# Reshaping a nanobody against human HMCES

A loop glutamate stands out at this site on human HMCES, the abasic site processing protein: two serines of the starting nanobody hold it by hydrogen bonds. All structures and binding effects described here are computed predictions rather than laboratory measurements.

Target sequence: CGRTSCHLPRDVLTRACAYQDRRGQQRLPEWRDPDKYCPSYNKSPQSNSPVLLSRLHFEKDADSSERIIAPMRWGLVPSWFKESDPSKLQFNTTNCRSDTVMEKRSFKVPLGKGRRCVVLADGFYEWQRCQGTNQRQPYFIYFPQIKTEKSGSIGAADSPENWEKVWDNWRLLTMAGIFDCWEPPEGGDVLYSYTIITVDSCKGLSDIHHRMPAILDGEEAVSKWLDFGEVSTQEALKLIHPTENITFHAVSSVVNNSRNNTPECLAPV

Starting nanobody: EVQLVESGGRLVRTGGSLRLSCAASGLTFSSYAMGWFRQAPGKEREVVAAISRSGGSTWHADFVKGRFTISRDNAKNTVYLQMNSLKPEDTAVYYCAASFGYHFTEDAYDYWGQGTQVTVSS

Co-folded model of the target and the binder:
């Protein structure tokens, strides 16, 4: 998983993240660093995307079931990194394989500190290698969406009225992530950064690609992954598995160039 | 300064019972998961039990399951280990430890007590 869409305006994104805390109270997540949120149909590693994490990471006595939403850098920068420029990291932290997460220091250490997050996206892109050719067919992959009589089509989202019909009630993809906090040696703000945990693809995606992000399907899974105060690392890792509750459609090669940030990136072809 | 002070370790007979206590100071106790570990002579230290910050979730190693019970009293800043049906192989120094994350491995724990000796005689 190396490309996502996360294009919703902040207020729409926030409403899509409505949740219930441990006491059953309806809440919206509280933002940290909202000015760092950069919506785009075409997000790549090293860009910022919003994640959910427990309020307990920021407030010692907080209810660990309460959620913060914050933009973080895609590509985990370990707290021990010594260079001043994160782009000089000599190994890829865009993804973290579930089968080796407890063997890799870059992921094991923050995971042991409870640094679990939920990575938000409209959906993700994968490229299928076509039989008998070097051409690759991109697909947009996302949760099945509930359709109503007022629902719009993704392909018709180029006007304000059609955009709202598609996106106002969009179910965001929720992926399991690990984050870390890096203090630049030159000083400045702490850098929050994340990796997406990956698993073997489910049967429904196996013809597109052999790996998929670990998807947290439903509020119980999301709550357990986030609640590092009450859910142990060992129990949380049981949530990490493939899901068949996923759908997709082919998209044009416009998405191939990461500079393209238009609705065409995710429109069906 | 964080301090974890274990107490209650003593000599007991096989089949007996013992309750260990660990008093914590210098930290916001209700923010930490707690664990009990033990180390027998010539052996590596091993996790015995762990408890979440609220006490709502507990875990016990298989070799003590049904015999030992971890608990905590956040108002008293204290974690306990109730040890029943003691066996000679339970003889060890028992350590209390604190971690911000809820975890079952030694390397996740930031703060450690000095230990209390439990000796189980035949």

Numbering runs sequentially along each chain, without an antibody scheme, making that glutamate target Glu230. Each variant adds substitutions to the running best, initially the starting nanobody. CDR1, CDR2 and CDR3 are the nanobody's binding loops.

## 1. F104L and T105Y

In CDR3, Phe104 rests against target Ser232 and Gln234, while Thr105 grazes Gln234. Is this pair positive, negative or null for affinity?

Result: Slightly negative, the prediction suggests, so the starting design stays. Leu104 keeps only target Gln234, Tyr105 reaches target Met102 and Thr233, and binder His103 hydrogen-bonds to the target Gly112 backbone. These gains may not repay the loss of the phenylalanine ring.

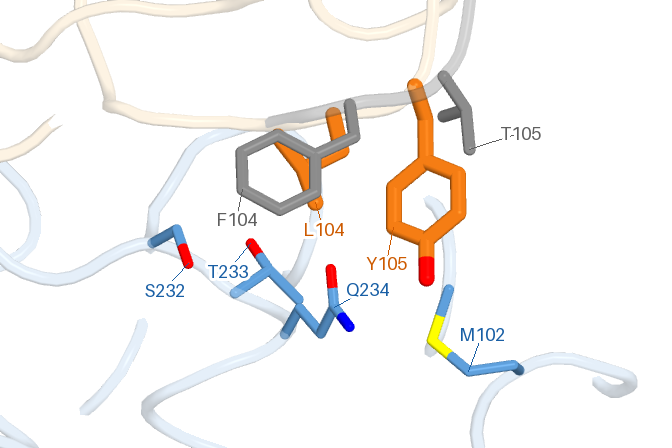
F104L and T105Y, with old side chains gray, new ones orange, and target Met102, Ser232, Thr233 and Gln234 blue. Here and below, any dashes link polar atoms that lie close in one sampled model; the text follows the consensus of the predictions, so the two can differ.

## 2. S99D, F100W and F104L

Binder Ser99 has no steady partner, Phe100 lies against target Leu56 and Phe228, and binder Phe104 meets target Ser232 and Gln234. What happens to affinity with these substitutions?

Result: Predicted affinity falls, and the variant is dropped. No reliable pose emerges, so contacts cannot explain why.

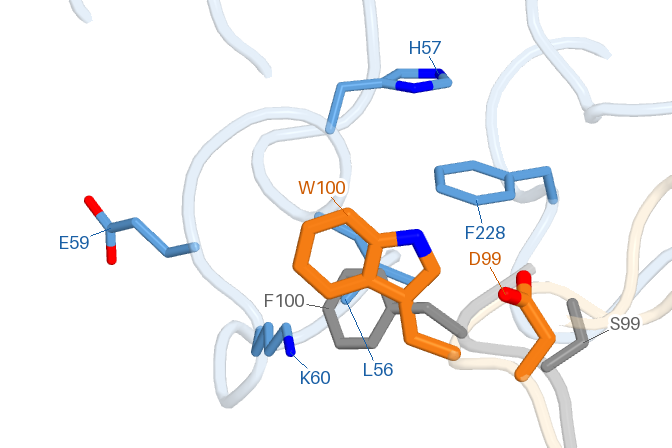
F100W and S99D near target Leu56, Lys60 and Phe228, with the old binder overlaid on the new pose.

## 3. G101A and F104L

Binder Gly101 skims target Gly112, Lys113 and Phe228; binder Phe104 still meets target Ser232 and Gln234. How would binding shift with this pair?

Result: It is predicted to strengthen greatly, making this the running best. Ala101 settles against target Lys113, and Leu104 stays against target Gln234, adding a hydrogen bond from its own backbone. Alanine may fill a small gap and stiffen CDR3, though neither substitution is tested alone.

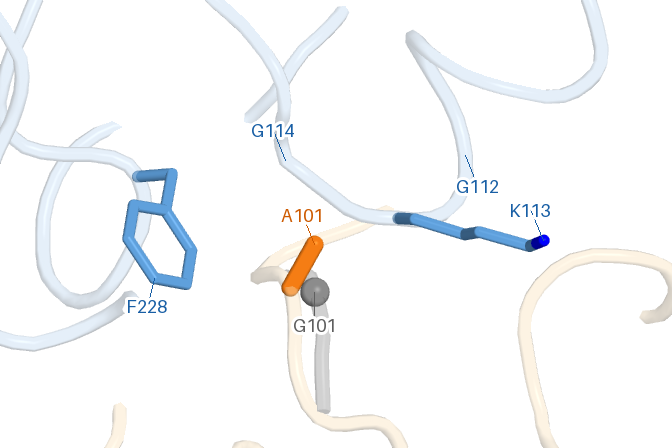
G101A beside target Gly112, Lys113, Gly114 and Phe228.

## 4. S99D and A101G

Binder Ser99 now brushes target Gly112, and binder Ala101 contacts target Lys113. Do these substitutions help or hurt?

Result: They hurt modelled binding badly and are discarded. Asp99 finds no lasting partner, and Gly101 only grazes target Phe228. Despite new contacts elsewhere, binder Tyr102 and His103 lose their hold on target Thr233, suggesting that CDR3 shifts.

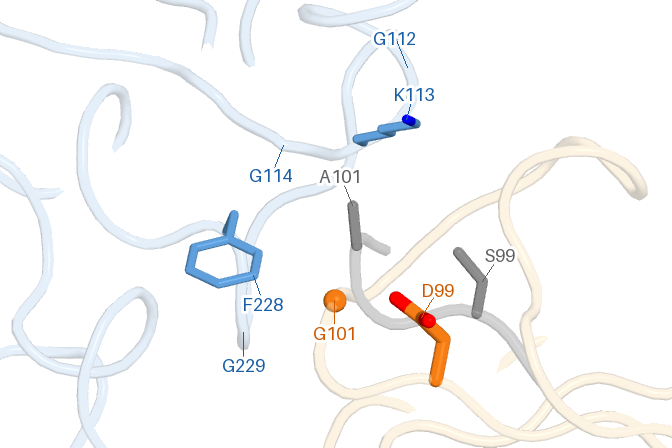
A101G and S99D near target Gly112, Lys113 and Phe228.

## 5. S57T and A101G

Ser57 in CDR2 lightly touches target Glu230, while binder Ala101 leans on target Lys113. Will the target be bound less tightly after these substitutions?

Result: Yes, far less tightly in the prediction, so the running best stands. The pose is too uncertain to interpret.

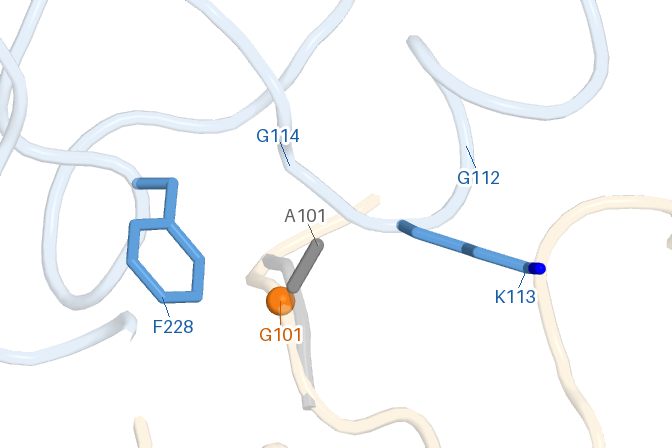
A101G beside target Gly112, Lys113, Gly114 and Phe228.

## 6. A101G and E106P

In CDR3, Ala101 meets target Lys113, whereas Glu106 has no consistent contact. Rate this pair as positive, negative or null for affinity.

Result: Strongly negative, as computed, and neither is kept. No dependable pose shows why, though glycine and proline both alter the shapes a loop can adopt.

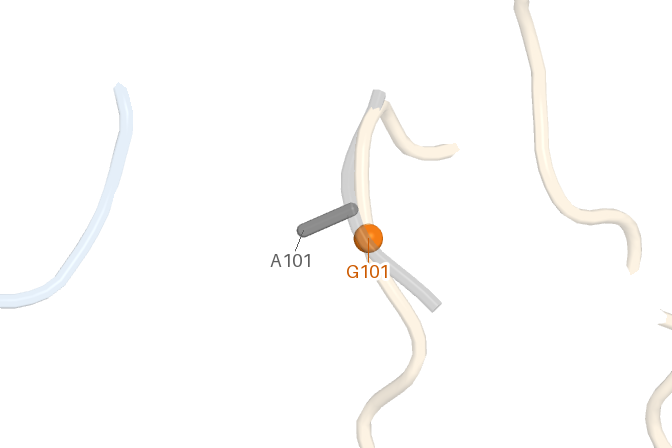
A101G, with the old binder overlaid on the new pose and no target residue close enough to draw.

## 7. A101G and A108E

Binder Ala101 and Ala108 sit against target Lys113 and Gly112, respectively. What happens to affinity when both are replaced?

Result: Computed affinity falls sharply, so both alanines stay. Glu108 still contacts target Gly112, but Gly101 gives up target Lys113. Although contacts form elsewhere, CDR3 loses backbone hydrogen bonds to target Thr233 and Gln234. Every return to Gly101 has fared much worse, suggesting that alanine helps seat the loop, although another substitution always accompanies it.

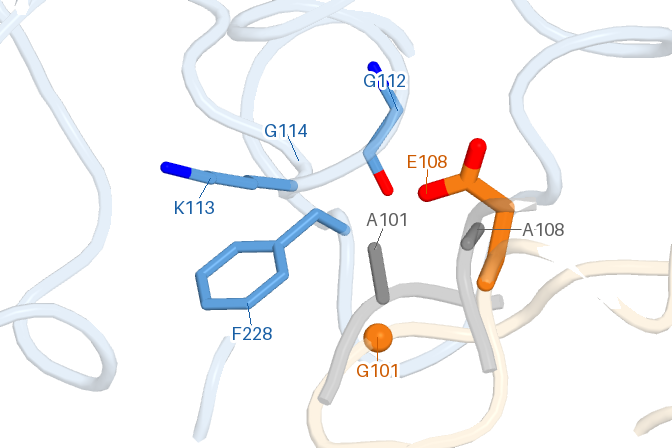
A101G and A108E near target Gly112, Lys113 and Phe228.

## 8. S52Y, F100M and Y102H

Ser52 in CDR2 hydrogen-bonds to target Glu230, and binder Phe100 covers target Leu56 and Phe228. Binder Tyr102 lies along target Glu230 to Ser232, pairing backbones with Phe228 and Thr233. How would binding shift with all three replaced?

Result: It is expected to weaken greatly, and the variant is set aside. There is no trustworthy pose; crowding by Tyr52 is one possible cause.

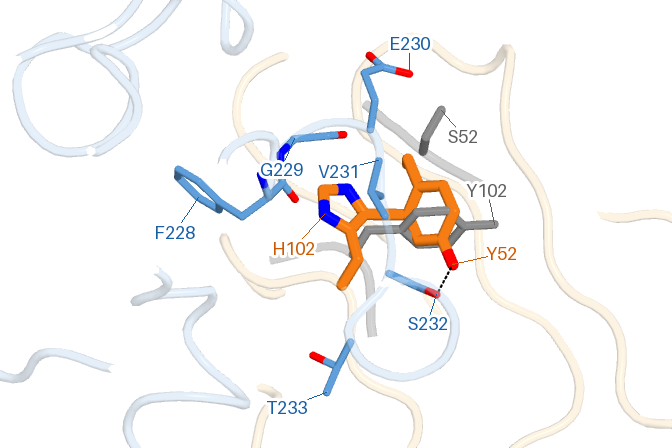
Y102H and S52Y beside the target stretch from Phe228 to Thr233.

## 9. T28K, S30N and S99N

In CDR1, Thr28 grazes target Lys60 and Asp61, and neighbouring binder Ser30 lacks a steady contact. Ser99 in CDR3 brushes target Gly112. Does this trio help or hurt?

Result: It helps predicted binding and becomes the running best. Lys28 forms a salt bridge with target Asp61, which binder Asn30 just reaches. Binder Asn99 and Arg53 hydrogen-bond to the target backbone at Gly112 and Lys60, respectively, and binder Ala101 gains target Phe228. Longer polar side chains may span gaps that the shorter ones cannot, but the credit is shared.

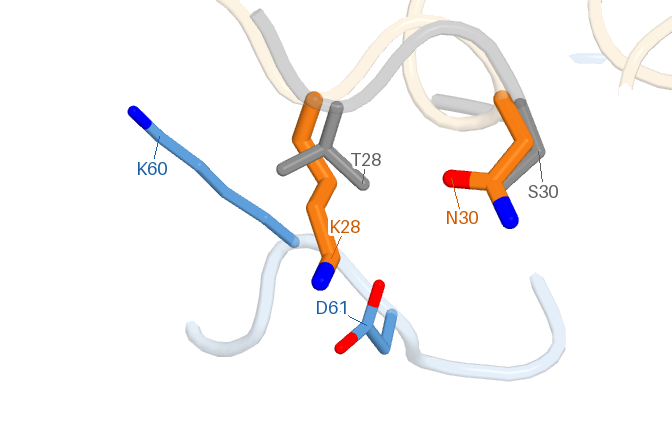
T28K and S30N beside target Lys60 and Asp61.

## 10. F63S

Phe63, in the binder's framework, makes no lasting target contact. Will the target be bound less tightly after F63S?

Result: No, about equally tightly by prediction, and Phe63 stays. Ser63 also lacks a target partner, which probably explains the indifference.

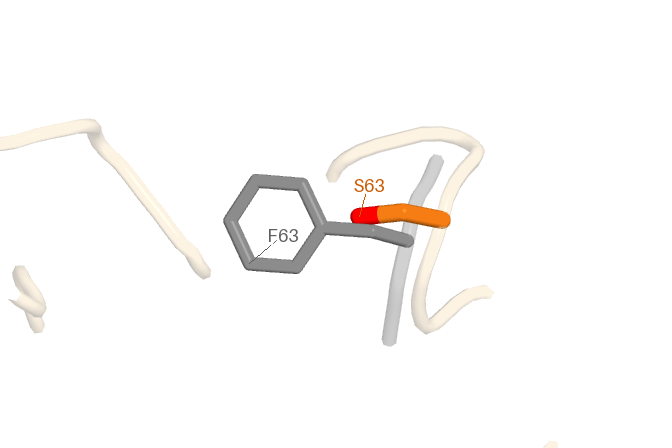
F63S, with no target residue close enough to draw.

## 11. K28T and F100Y

Binder Lys28 pairs with target Asp61, and binder Phe100 rests on target Leu56 and Phe228. Are these substitutions positive, negative or null for affinity?

Result: Roughly null, as modelled, leaving the running best unchanged. The salt bridge disappears, while Tyr100 keeps the ring contacts and hydrogen-bonds to the target Leu56 backbone. Loss and gain may cancel, or both may be small.

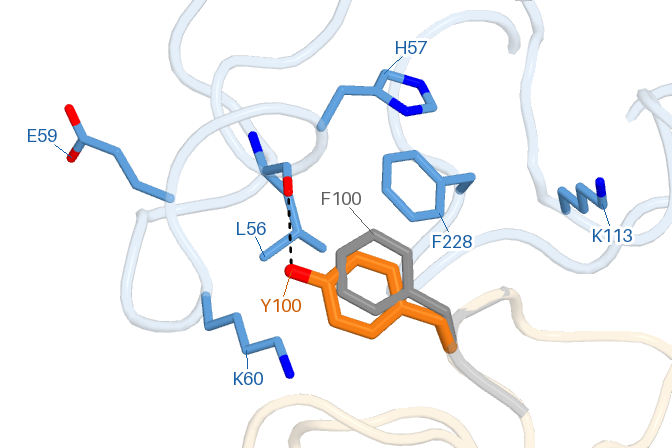
F100Y among target Leu56, Lys60, Lys113 and Phe228.

## 12. T105D and E106A

In CDR3, Thr105 skims target Gln234, and Glu106 has no steady partner. What happens to affinity when this pair is introduced?

Result: Predicted affinity rises, giving a new running best. Asp105 only grazes target Met102 and Gln234, and binder Ala106 engages nothing consistently, so contacts do not explain the gain.

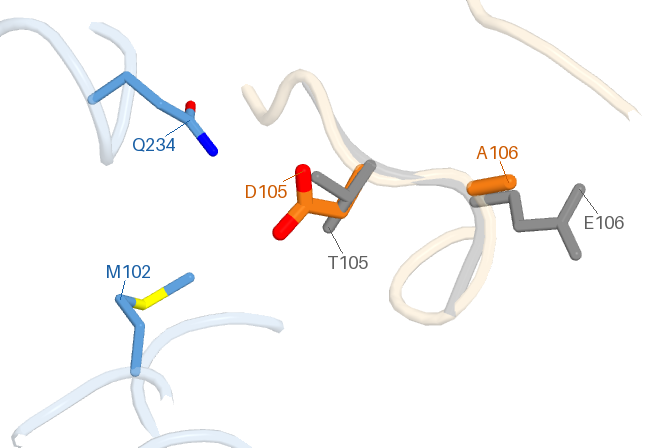
T105D and E106A near target Met102 and Gln234.

## 13. K28T, F100Y and A106S

Binder Lys28 bridges to target Asp61, binder Phe100 contacts target Leu56 and Phe228, and binder Ala106 has no stable contact. How would binding shift with these substitutions?

Result: It is predicted to hold about steady, so none is adopted. Ser106 remains unengaged. The salt bridge again gives way to a hydrogen bond from Tyr100 to the target Leu56 backbone, perhaps an even trade.

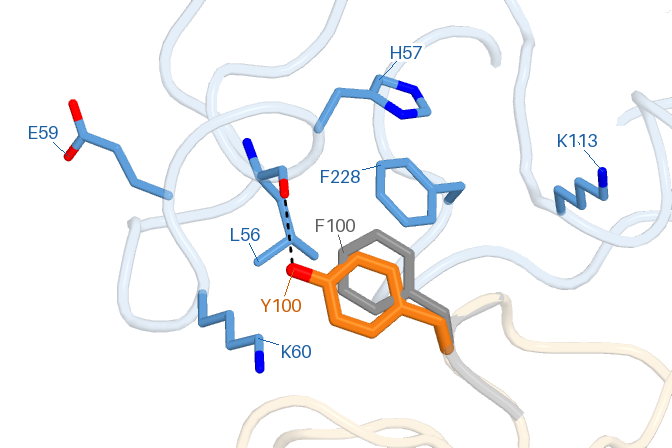
F100Y near target Leu56, Lys60, Lys113 and Phe228.

## 14. Y32E, A101Q and Y102N

Tyr32 in CDR1 brushes target Lys60. Binder Ala101 nestles against target Lys113 and Phe228, and binder Tyr102 follows the target stretch from Phe228 to Thr233. Do these substitutions help or hurt?

Result: They hurt computed binding severely and are dropped. No reliable pose is found. Glutamine may be too large for alanine's space, and asparagine lacks tyrosine's broad ring, but the effects cannot be separated.

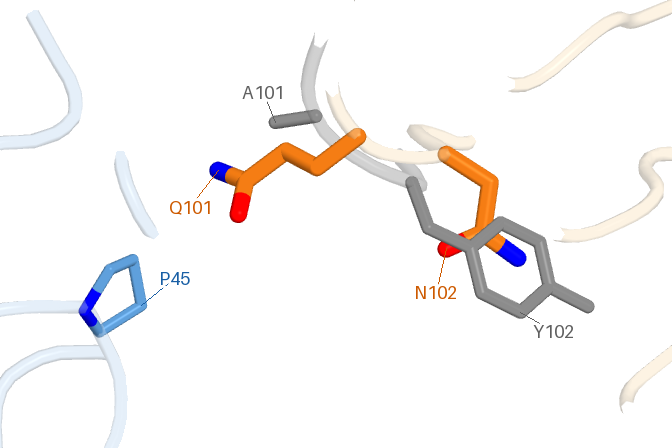
Y102N and A101Q with target Pro45, the old binder overlaid on the new pose.

## The final design

Variant 12 is the overall best, carrying T28K, S30N, S99N, G101A, F104L, T105D and E106A. It is predicted to bind far better than the start, with a confidently modelled interface.

Final sequence: EVQLVESGGRLVRTGGSLRLSCAASGLKFNSYAMGWFRQAPGKEREVVAAISRSGGSTWHADFVKGRFTISRDNAKNTVYLQMNSLKPEDTAVYYCAANFAYHLDADAYDYWGQGTQVTVSS

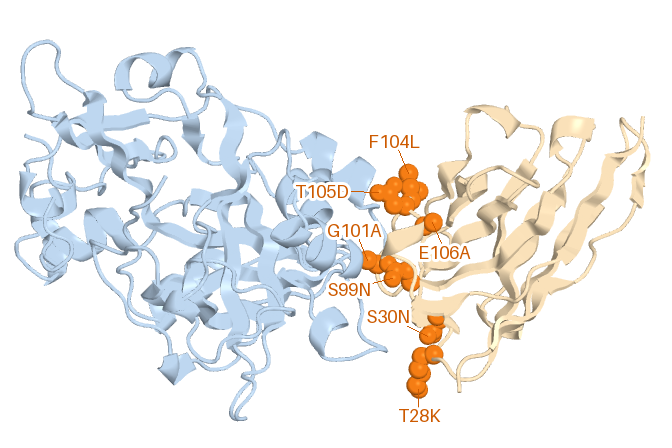
The final complex, with the target pale blue, the binder pale orange and side chains that differ from the start as orange spheres.

## What this target wants

The predictions favor a closely seated CDR3: small Ala101 against target Lys113 and Phe228, an aromatic ring at binder position 100 over target Leu56 and Phe228, and binder Tyr102 along target Glu230 to Ser232, its backbone bonded at either end.

Polar contacts surround this core. Binder Ser52 and Ser54 hold target Glu230, binder Asn99 reaches the target Gly112 backbone, and binder Asp107, never varied, pairs with target Lys108. Binder Lys28 appears replaceable, at least alongside Tyr100, while Asp105 and Ala106 are favored together for unclear reasons.

In the binder, the predictions most consistently disfavor glycine at 101. Variants with aspartate at 99, or without Tyr102, also fare poorly, though each of these warnings rests on combined substitutions.